Q: The target is a DUF3885 domain-containing protein from Alphaproteobacteria: MNQFQDLWARFHEGHRPIGYRLRQGGAANWVRFHSLPESKRYAETDEERGIILRRQNALAAELFASDPCWLVQTHWTTPDGVIDVADQNDPFAATRQFNLEPAFAYVDDEDEDDEDPSSWRVHAGVTRWTDRVFDELLADIAEDRAGFTLWMSEATGSVFAPYDGGVDLFLAEAEQVAALKAKYRQWLSSHASGL

The starting binder is a nanobody, numbered sequentially along its chain: DVQLVESGGGVVQPGGSLRLSCVASGYTVSSLVIGWYRQAPGKEREKVAHIITEDNTHYADSAKGRFTISRDESKNTVYLQMNSLRPEDTAAYYCRAQRKITGKKYWGQGTLVTVSS

Folding the sequences together gives this model.
């Protein structure tokens, strides 16, 4: 029995370990922060790249401090086999240095009418978030060239799920949501939905 | 996000031909696995074809020999050329894109094809 599979089921039963699946599936205590001023999606300068990394490391520190967490990436194939991505950047290049191991797999159930569902393979490894240790991976995610990636606290199940516009957080308690919104209000969306 | 707009559907006689187009936005078609799916009234949605690269395509048995999937990167478009159409091909045809990097799926809104004698 894989330790990550058991932890995921304990904290997030009924959800898939992919940020947008958690959000669209209604996972509790969600908040989104943007990584650049004015909700800019992609950095154009080294200064802006620095802002993305600084904001994301600050948020990750709020969730994890230096406690154990799990780095999680999801691989996919069609039912016919492995997708040839030779004409794309390697979506997992920045994580080869971390010891991610196969945790579990599932057939995609996002769309009940899908007669050609993908196979999803979750890989996970235990780590600790120290400042800047994941900067190469965060940069790849911010540039929309990495596979689906998230981190989960071992103790609380809180999730840090960065994407190319910011970070989705799924916190253990509603009070934590309110506290982070107050502390980092300048990084919140002005959109009513919070997106 | 990917947006997909299908076109090219219509009414055609048996034995006729139609070319469906799926215009993608948000990502280049070379970064996507794009397929055509169809759903006839009262039936399950079924795969027709998909394209990964010009040299890596797949067809359902019902489509082999009659339908050809292709792409044009300059127009960011995937086509389904449908020849020798039969009444059984009557359906709503949907384009589906799937990002090669992540596997995230996106659906178009569909285009209607009616093959009537």
């Amino acid at each position: 029995m894989n330790q990550f599979q058991d932890l995921w089921a304990r904290f997030h039963e009924g959800h898939r370990p992919i940020g947008y699946r958690l959000r669209q599936g209604g996972a509790a205590n969600w908040v989104r922060f943007h990584s650049l001023p004015e909700s800019k999606r992609y950095a154009e300068t080294d200064e802006e790249r620095g802002i993305i990394l600084r904001r994301q490391n600050a948020l990750a520190a709020e969730l994890f401090a230096s406690d154990p967490c799990w780095l999680v990436q999801t691989h996919w194939t069609t039912p016919d086999g492995v997708i040839d991505v030779a004409d794309q950047n390697d979506p997992f290049a920045a994580t080869r240095q971390f010891n991610l191991e196969p945790a579990f797999a599932y057939v995609d159930d996002e769309d009940e009418d899908d007669e050609d569902p993908s196979s999803w393979r979750v890989h996970a490894g235990v780590t600790r978030w120290t400042d800047r240790v994941f900067d190469e991976l965060l940069a790849d995610i911010a540039e929309d060239r990495a596979g689906f990636t998230l981190w989960m606290s071992e103790a609380t199940g809180s999730v840090f799920a960065p994407y190319d516009g910011g970070v989705d957080l799924f916190l253990a308690e509603a009070e934590q949501v309110a506290a982070l919104k107050a502390k980092y209000r300048q990084w919140l969306s002005s959109h009513a939905s919070g997106l | 996000d990917v947006q997909l707009v299908e076109s090219g559907g219509g009414v055609v006689q048996p034995g006729g031909s139609l070319r469906l187009s799926c215009v993608a936005s948000g990502y280049t078609v070379s970064s996507l696995v794009i397929g055509w799916y169809r759903q006839a009234p009262g039936k399950e949605r079924e795969k027709v074809a998909h394209i990964i690269t010009e040299d890596n395509t797949h067809y359902a048995d019902s489509a082999k020999g009659r339908f050809t999937i292709s792409r044009d990167e300059s127009k960011n478009t995937v086509y389904l050329q449908m020849n020798s159409l039969r009444p059984e091909d009557t359906a709503a045809y949907y384009c589906r894109a799937q990002r090669k990097i992540t596997g995230k799926k996106y659906w178009g809104q569909g285009t209607l094809v009616t093959v009537s004698s």

How does it sit?

A: Mostly through CDR3, which lies against the target's W76, F148 and the loop from D144 to G147. The binder's K47, R96 and K105 form salt bridges with acidic target residues, including D114 and D116, and framework Y37 hydrogen-bonds to target D116. All structures and outcomes here come from prediction, and no binding has been measured.

Q: In I52T/T102K, CDR2's I52 grazes the target's I83 and D84, and CDR3's T102 rests against its G147 and F148. Which way does predicted binding move?

A: Sharply downward. The variant has no reliable placement, so there are no new contacts to read. A long, charged lysine may suit the F148 surface poorly, but either replacement could be responsible.

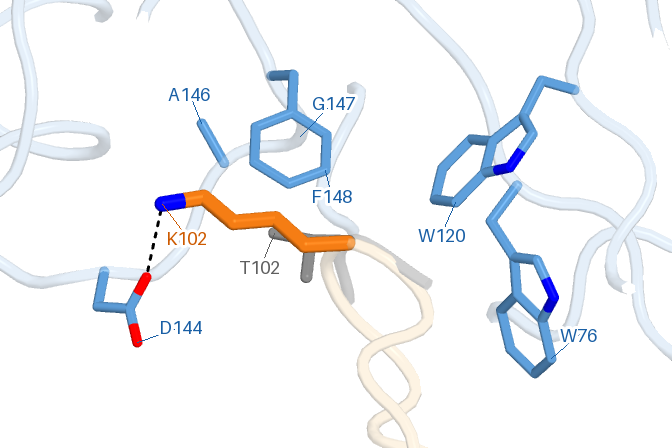
T102K near target G147 and F148, with the old side chain gray, the new one orange and target residues blue. These views use one predicted model apiece and draw its polar contacts as dashes; the text counts only contacts that most of the models share.

Q: CDR1's S30 makes a backbone hydrogen bond to target Q88, while CDR3's R99 forms a salt bridge with target D144 and hydrogen-bonds to its backbone. Does S30K/R99W improve predicted recognition?

A: No, it worsens greatly, and the binding arrangement becomes uncertain. Tryptophan cannot supply the charge that pairs with D144, a plausible cause, though the replacements are not separated.

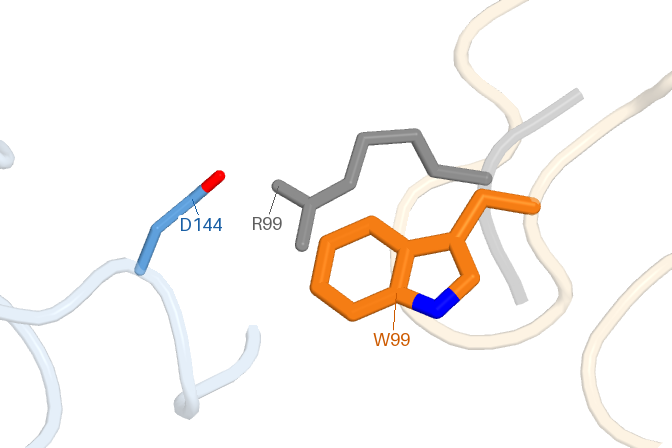
R99W beside target D144.

Q: In T28S/R96K/T102N, CDR1's T28 has no lasting contact. CDR3's R96 pairs with target D114 and D116, and T102 lies against G147 and F148. Is this likely to hurt the interaction?

A: No, it is predicted to help, and this variant becomes the parent. S28 stays free, K96 pairs with target D113 and D116, and N102 keeps the F148 contact. Binder V33 now meets target W76, T78 and P79, although K100 loses its bonds to W76 and D87. Lysine may fit the acidic loop better, but the credit cannot be divided.

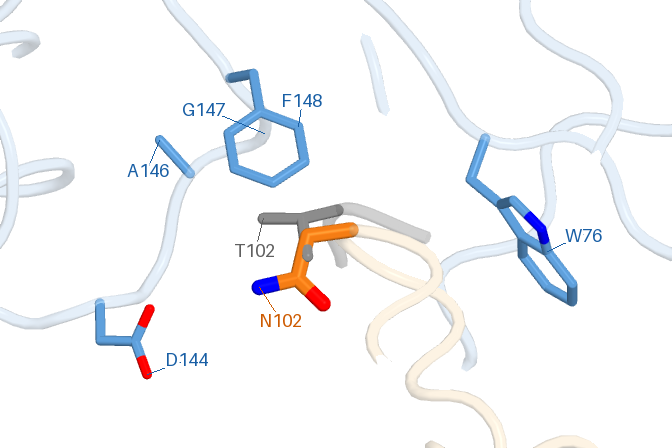
T102N near target G147 and F148.

Q: R99 holds target D144, and N102 touches target F148. Is R99E/N102R predicted to strengthen or weaken binding?

A: To weaken it greatly. E99 loses D144 and makes a backbone hydrogen bond to target W76. R102 takes over the D144 salt bridge while still touching F148, but binder V33 loses target T78 and P79. A negative charge at 99 probably suits this acidic neighbourhood badly, and a positive one at 102 does not appear to compensate.

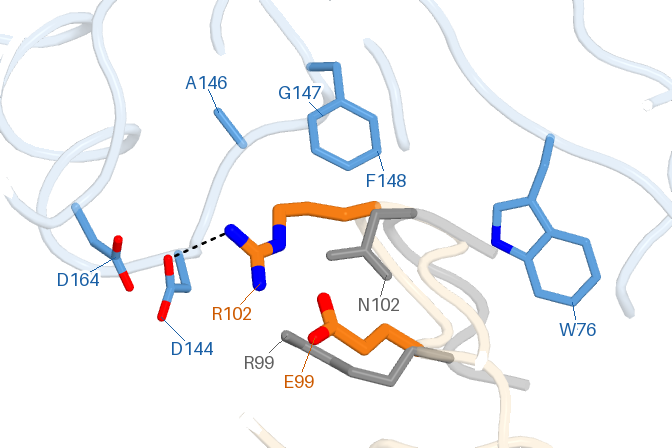
R99E/N102R around target W76, D144 and F148.

Q: S30 now only brushes target A86 and D87. CDR3's Q98 lies against target W76 and hydrogen-bonds to S118. Does S30K/Q98I tend to improve or spoil binding?

A: It is predicted to improve it, and both replacements carry forward. K30 settles against A86 and D87, while I98 gives up the hydrogen bond and contacts W76 and D116. Binder R71 also gains a salt bridge with D87. A nonpolar side chain beside tryptophan and a positive one near aspartate are both plausible contributors.

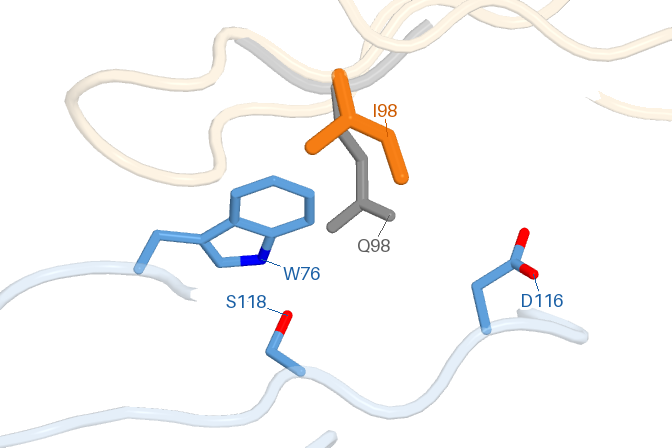
Q98I among target W76, D116 and S118.

Q: K30 rests on target A86 and D87, and R99 pairs with target D144. For K30S/R99V, what is the direction of any predicted change?

A: Steeply downward. S30 hardly reaches its neighbours, and V99 loses D144, only skimming target W76. Each replacement removes a positive charge near an aspartate, which probably explains the loss.

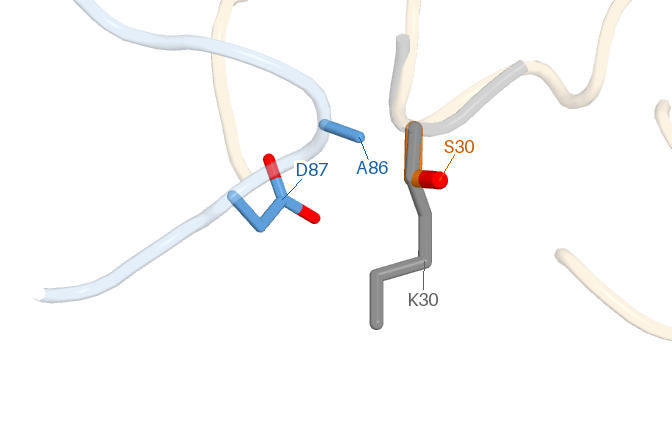
K30S beside target A86 and D87.

Q: CDR1's L32 has no persistent target contact, and CDR2's T53 lightly touches target D84 and D87. Does L32F/T53N confer better recognition?

A: Yes, predicted recognition improves, making this the new parent. F32 still has no stable contact, N53 adds only a faint one with target A86, and binder K105 now lies against target D113. These small differences do not really explain the gain.

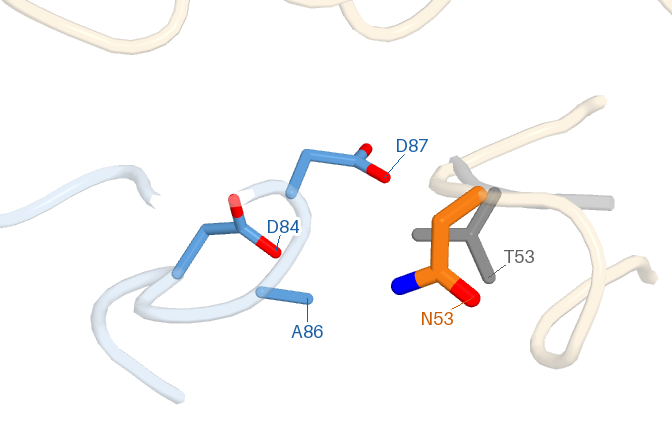
T53N near target D84, A86 and D87.

Q: In CDR2, I52 now contacts target T78, and E54 sits near the similarly charged target D87. Is I52V/E54D likely to hurt?

A: No, the predicted interaction stays about the same, and the parent is kept. V52 touches T78 and D84, while the shorter D54 has no consistent contact. Withdrawing that negative charge brings no evident net benefit in this pairing.

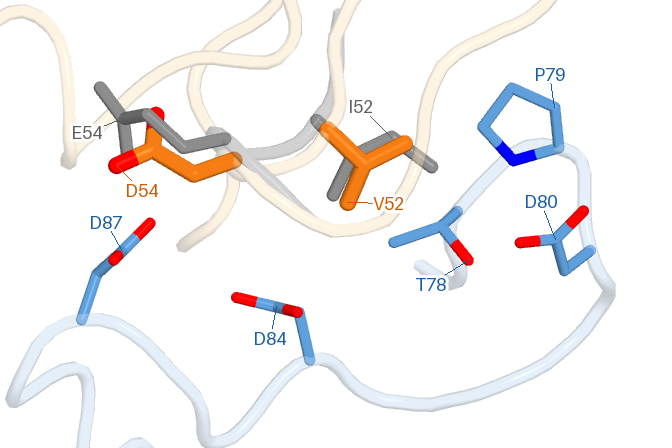
I52V/E54D near target T78, D84 and D87.

Q: CDR2's T57 makes no regular contact, K96 pairs with target D113 and D116, and I98 lies against target W76 and D116. Does T57I/K96R/I98Q strengthen or weaken predicted binding?

A: It weakens it greatly. I57 remains uninvolved, R96 pairs with target D114 instead, and Q98 keeps W76 and regains the hydrogen bond to target S118. Binder Y37 no longer rests against D116. The CDR3 reversions are the likelier cause, perhaps by loosening the fit to the acidic loop.

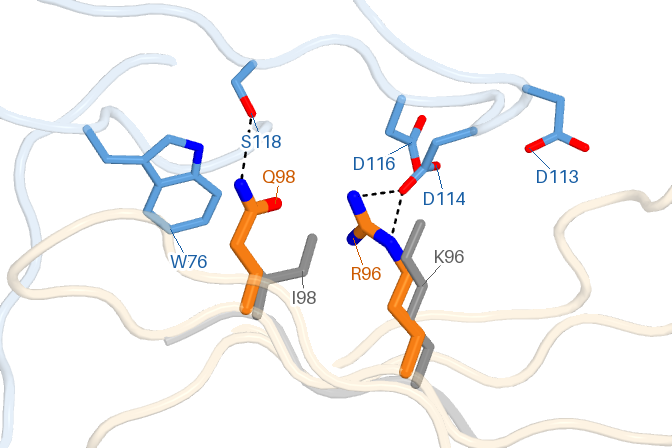
K96R/I98Q near target W76, D113, D114, D116 and S118.

Q: With I52 against target T78 and R99 bound to target D144, does I52V/R99V improve or spoil binding?

A: It is predicted to spoil it. V52 again touches T78 and D84, while V99 loses D144 and only grazes target W76. Since I52V was tolerated alongside E54D, losing the arginine is the likelier explanation.

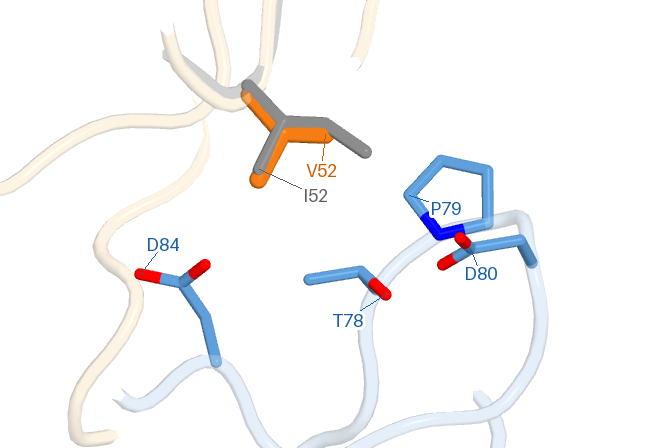
I52V near target T78 and D84.

Q: Take K96R/I98Q by itself, where K96 pairs with target D113 and D116 and I98 contacts target W76 and D116. Which way does predicted binding go?

A: Far downward, so this pair needs no help from T57I to cause a large loss. R96 bridges to target D114 and D116, and Q98 bonds to S118, but neither R96 nor binder K105 holds D113. The snug contact between binder Y37 and D116 also goes. The restored polar bonds apparently cannot replace those interactions.

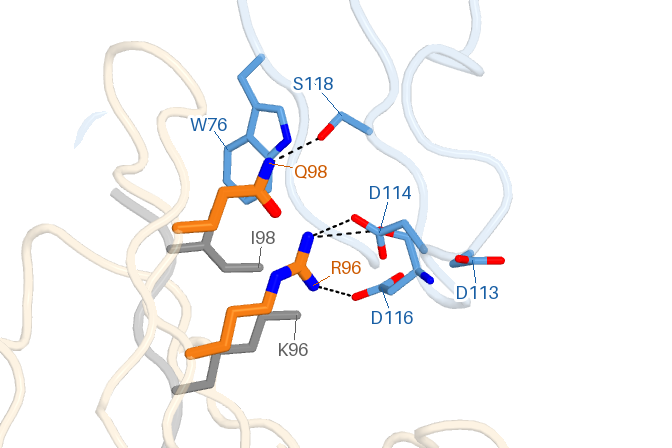
K96R/I98Q beside target W76, D113, D114, D116 and S118.

Q: R99 engages target D144, and N102 lies against target F148. Does R99V/N102Y improve recognition?

A: No, predicted recognition worsens. V99 makes no lasting contact. Y102 hydrogen-bonds to D144 and spreads across it and target G147 and F148, yet that broader contact seems unable to make up for the missing salt bridge.

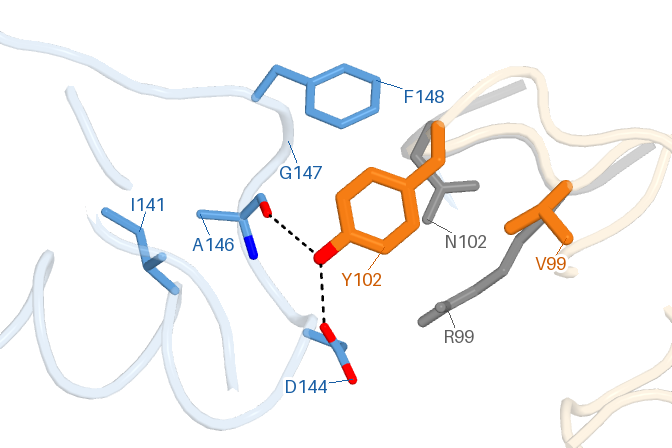
R99V/N102Y around target D144, G147 and F148.

Q: I98 contacts target W76 and D116, while CDR3's K100 now forms salt bridges with target D84 and D87. Is I98F/K100Y likely to hurt?

A: Yes, severely in the prediction, which finds no dependable placement. Phenylalanine might crowd the space beside W76, and tyrosine removes a charge that complements the aspartates. Either could be the cause.

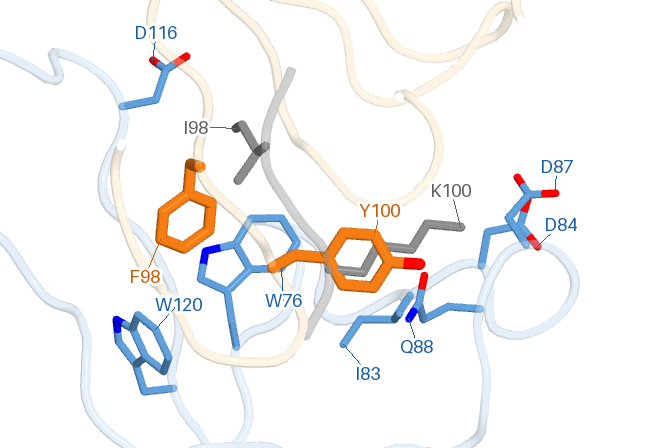
I98F/K100Y near target W76, D84, D87 and D116.

Q: R99 pairs with target D144, and CDR3's I101 nestles against target P91, A146 and G147. Is R99L/I101P predicted to strengthen or weaken binding?

A: To weaken it. L99 only brushes target W76 and D144, and P101 touches R145 and A146, losing P91 and G147. Binder N102 gains a hydrogen bond to D144, but the salt bridge is gone. That loss fits the other results at 99, though proline may also constrain the loop.

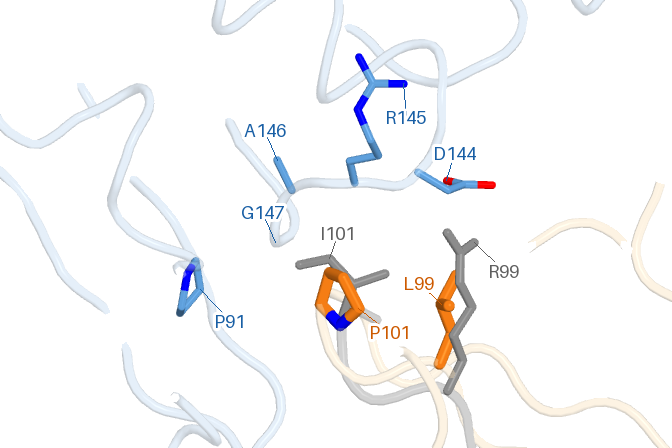
R99L/I101P near target P91, D144, R145 and A146.

Q: CDR1's V33 sits against target W76 and P79, and K96 bridges to target D113 and D116. Does V33I/K96R improve or spoil predicted binding?

A: It spoils it badly, and the nanobody shifts position. I33 keeps only W76, R96 turns to target D114, and binder Y37 leaves E115 and D116 to bond with D114. Both side chains are larger, which may push the binder out of register with the acidic loop.

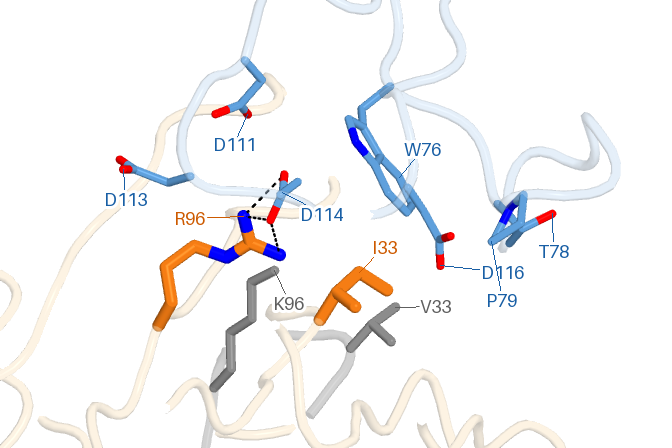
V33I/K96R near target W76, P79, D113, D114 and D116.

Q: K30 lies against target D87, and K96 pairs with target D113 and D116. What is the predicted direction for K30S/K96R?

A: Downward. S30 hydrogen-bonds to target Q88, R96 and binder K105 pair with target D114, and binder Y37 again loses E115 and D116. Every return to arginine at 96 gives up D113, which suggests that the side chain's shape matters as well as its charge, although K96R never appears alone.

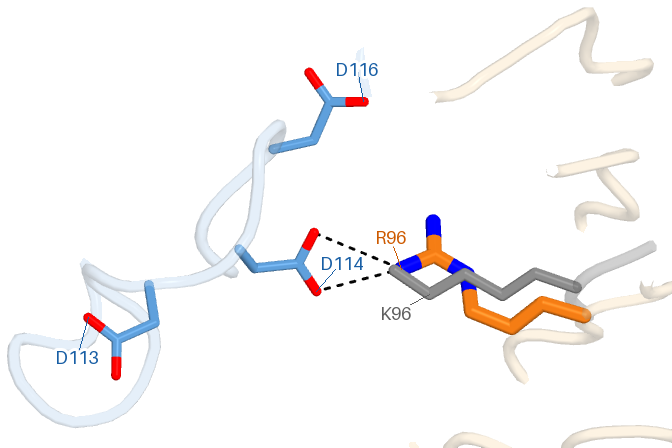
K96R among target D113, D114 and D116.

Q: Which design comes out best overall?

A: The parent carrying T28S/S30K/L32F/T53N/R96K/Q98I/T102N. It is predicted to bind far better than the start, with a confidently modelled interface. Its sequence is: DVQLVESGGGVVQPGGSLRLSCVASGYSVKSFVIGWYRQAPGKEREKVAHIINEDNTHYADSAKGRFTISRDESKNTVYLQMNSLRPEDTAAYYCKAIRKINGKKYWGQGTLVTVSS

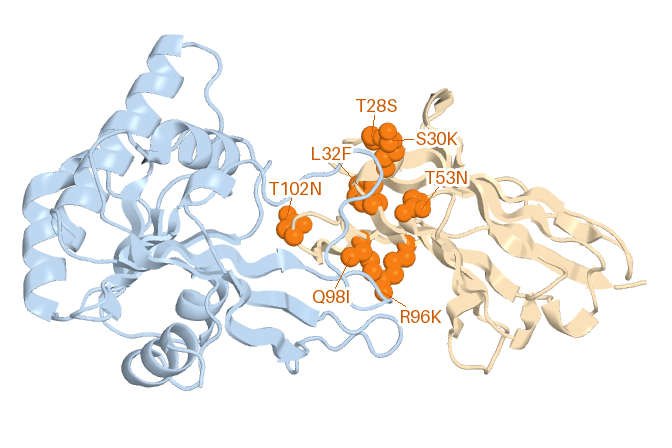
The final complex, with the target pale blue, the binder pale orange and side chains that differ from the start as orange spheres.

Q: What does this target want from a binder?

A: The predictions favor well-placed positive charges around a compact nonpolar patch. On the binder, that means arginine at 99 for target D144, lysine at 96 for D113 and D116, and lysines at 30 and 100 near D87. Binder Y37, R45, K47 and K105 complete the hold on the acidic stretch from D111 to D116.

Medium-sized nonpolar side chains appear to suit the rest: binder V33 and I98 against target W76, and I101 against P91, A146 and G147. Asparagine at 102 is accommodated beside target F148, while binder positions 52 and 54 tolerate a conservative pair of changes.

The predictions argue most consistently against removing R99 or restoring arginine at 96. They more tentatively disfavor extra bulk at 33 or 98 and loss of the charge at 100. Because replacements always come in combination, these preferences are inferences from the recurring patterns.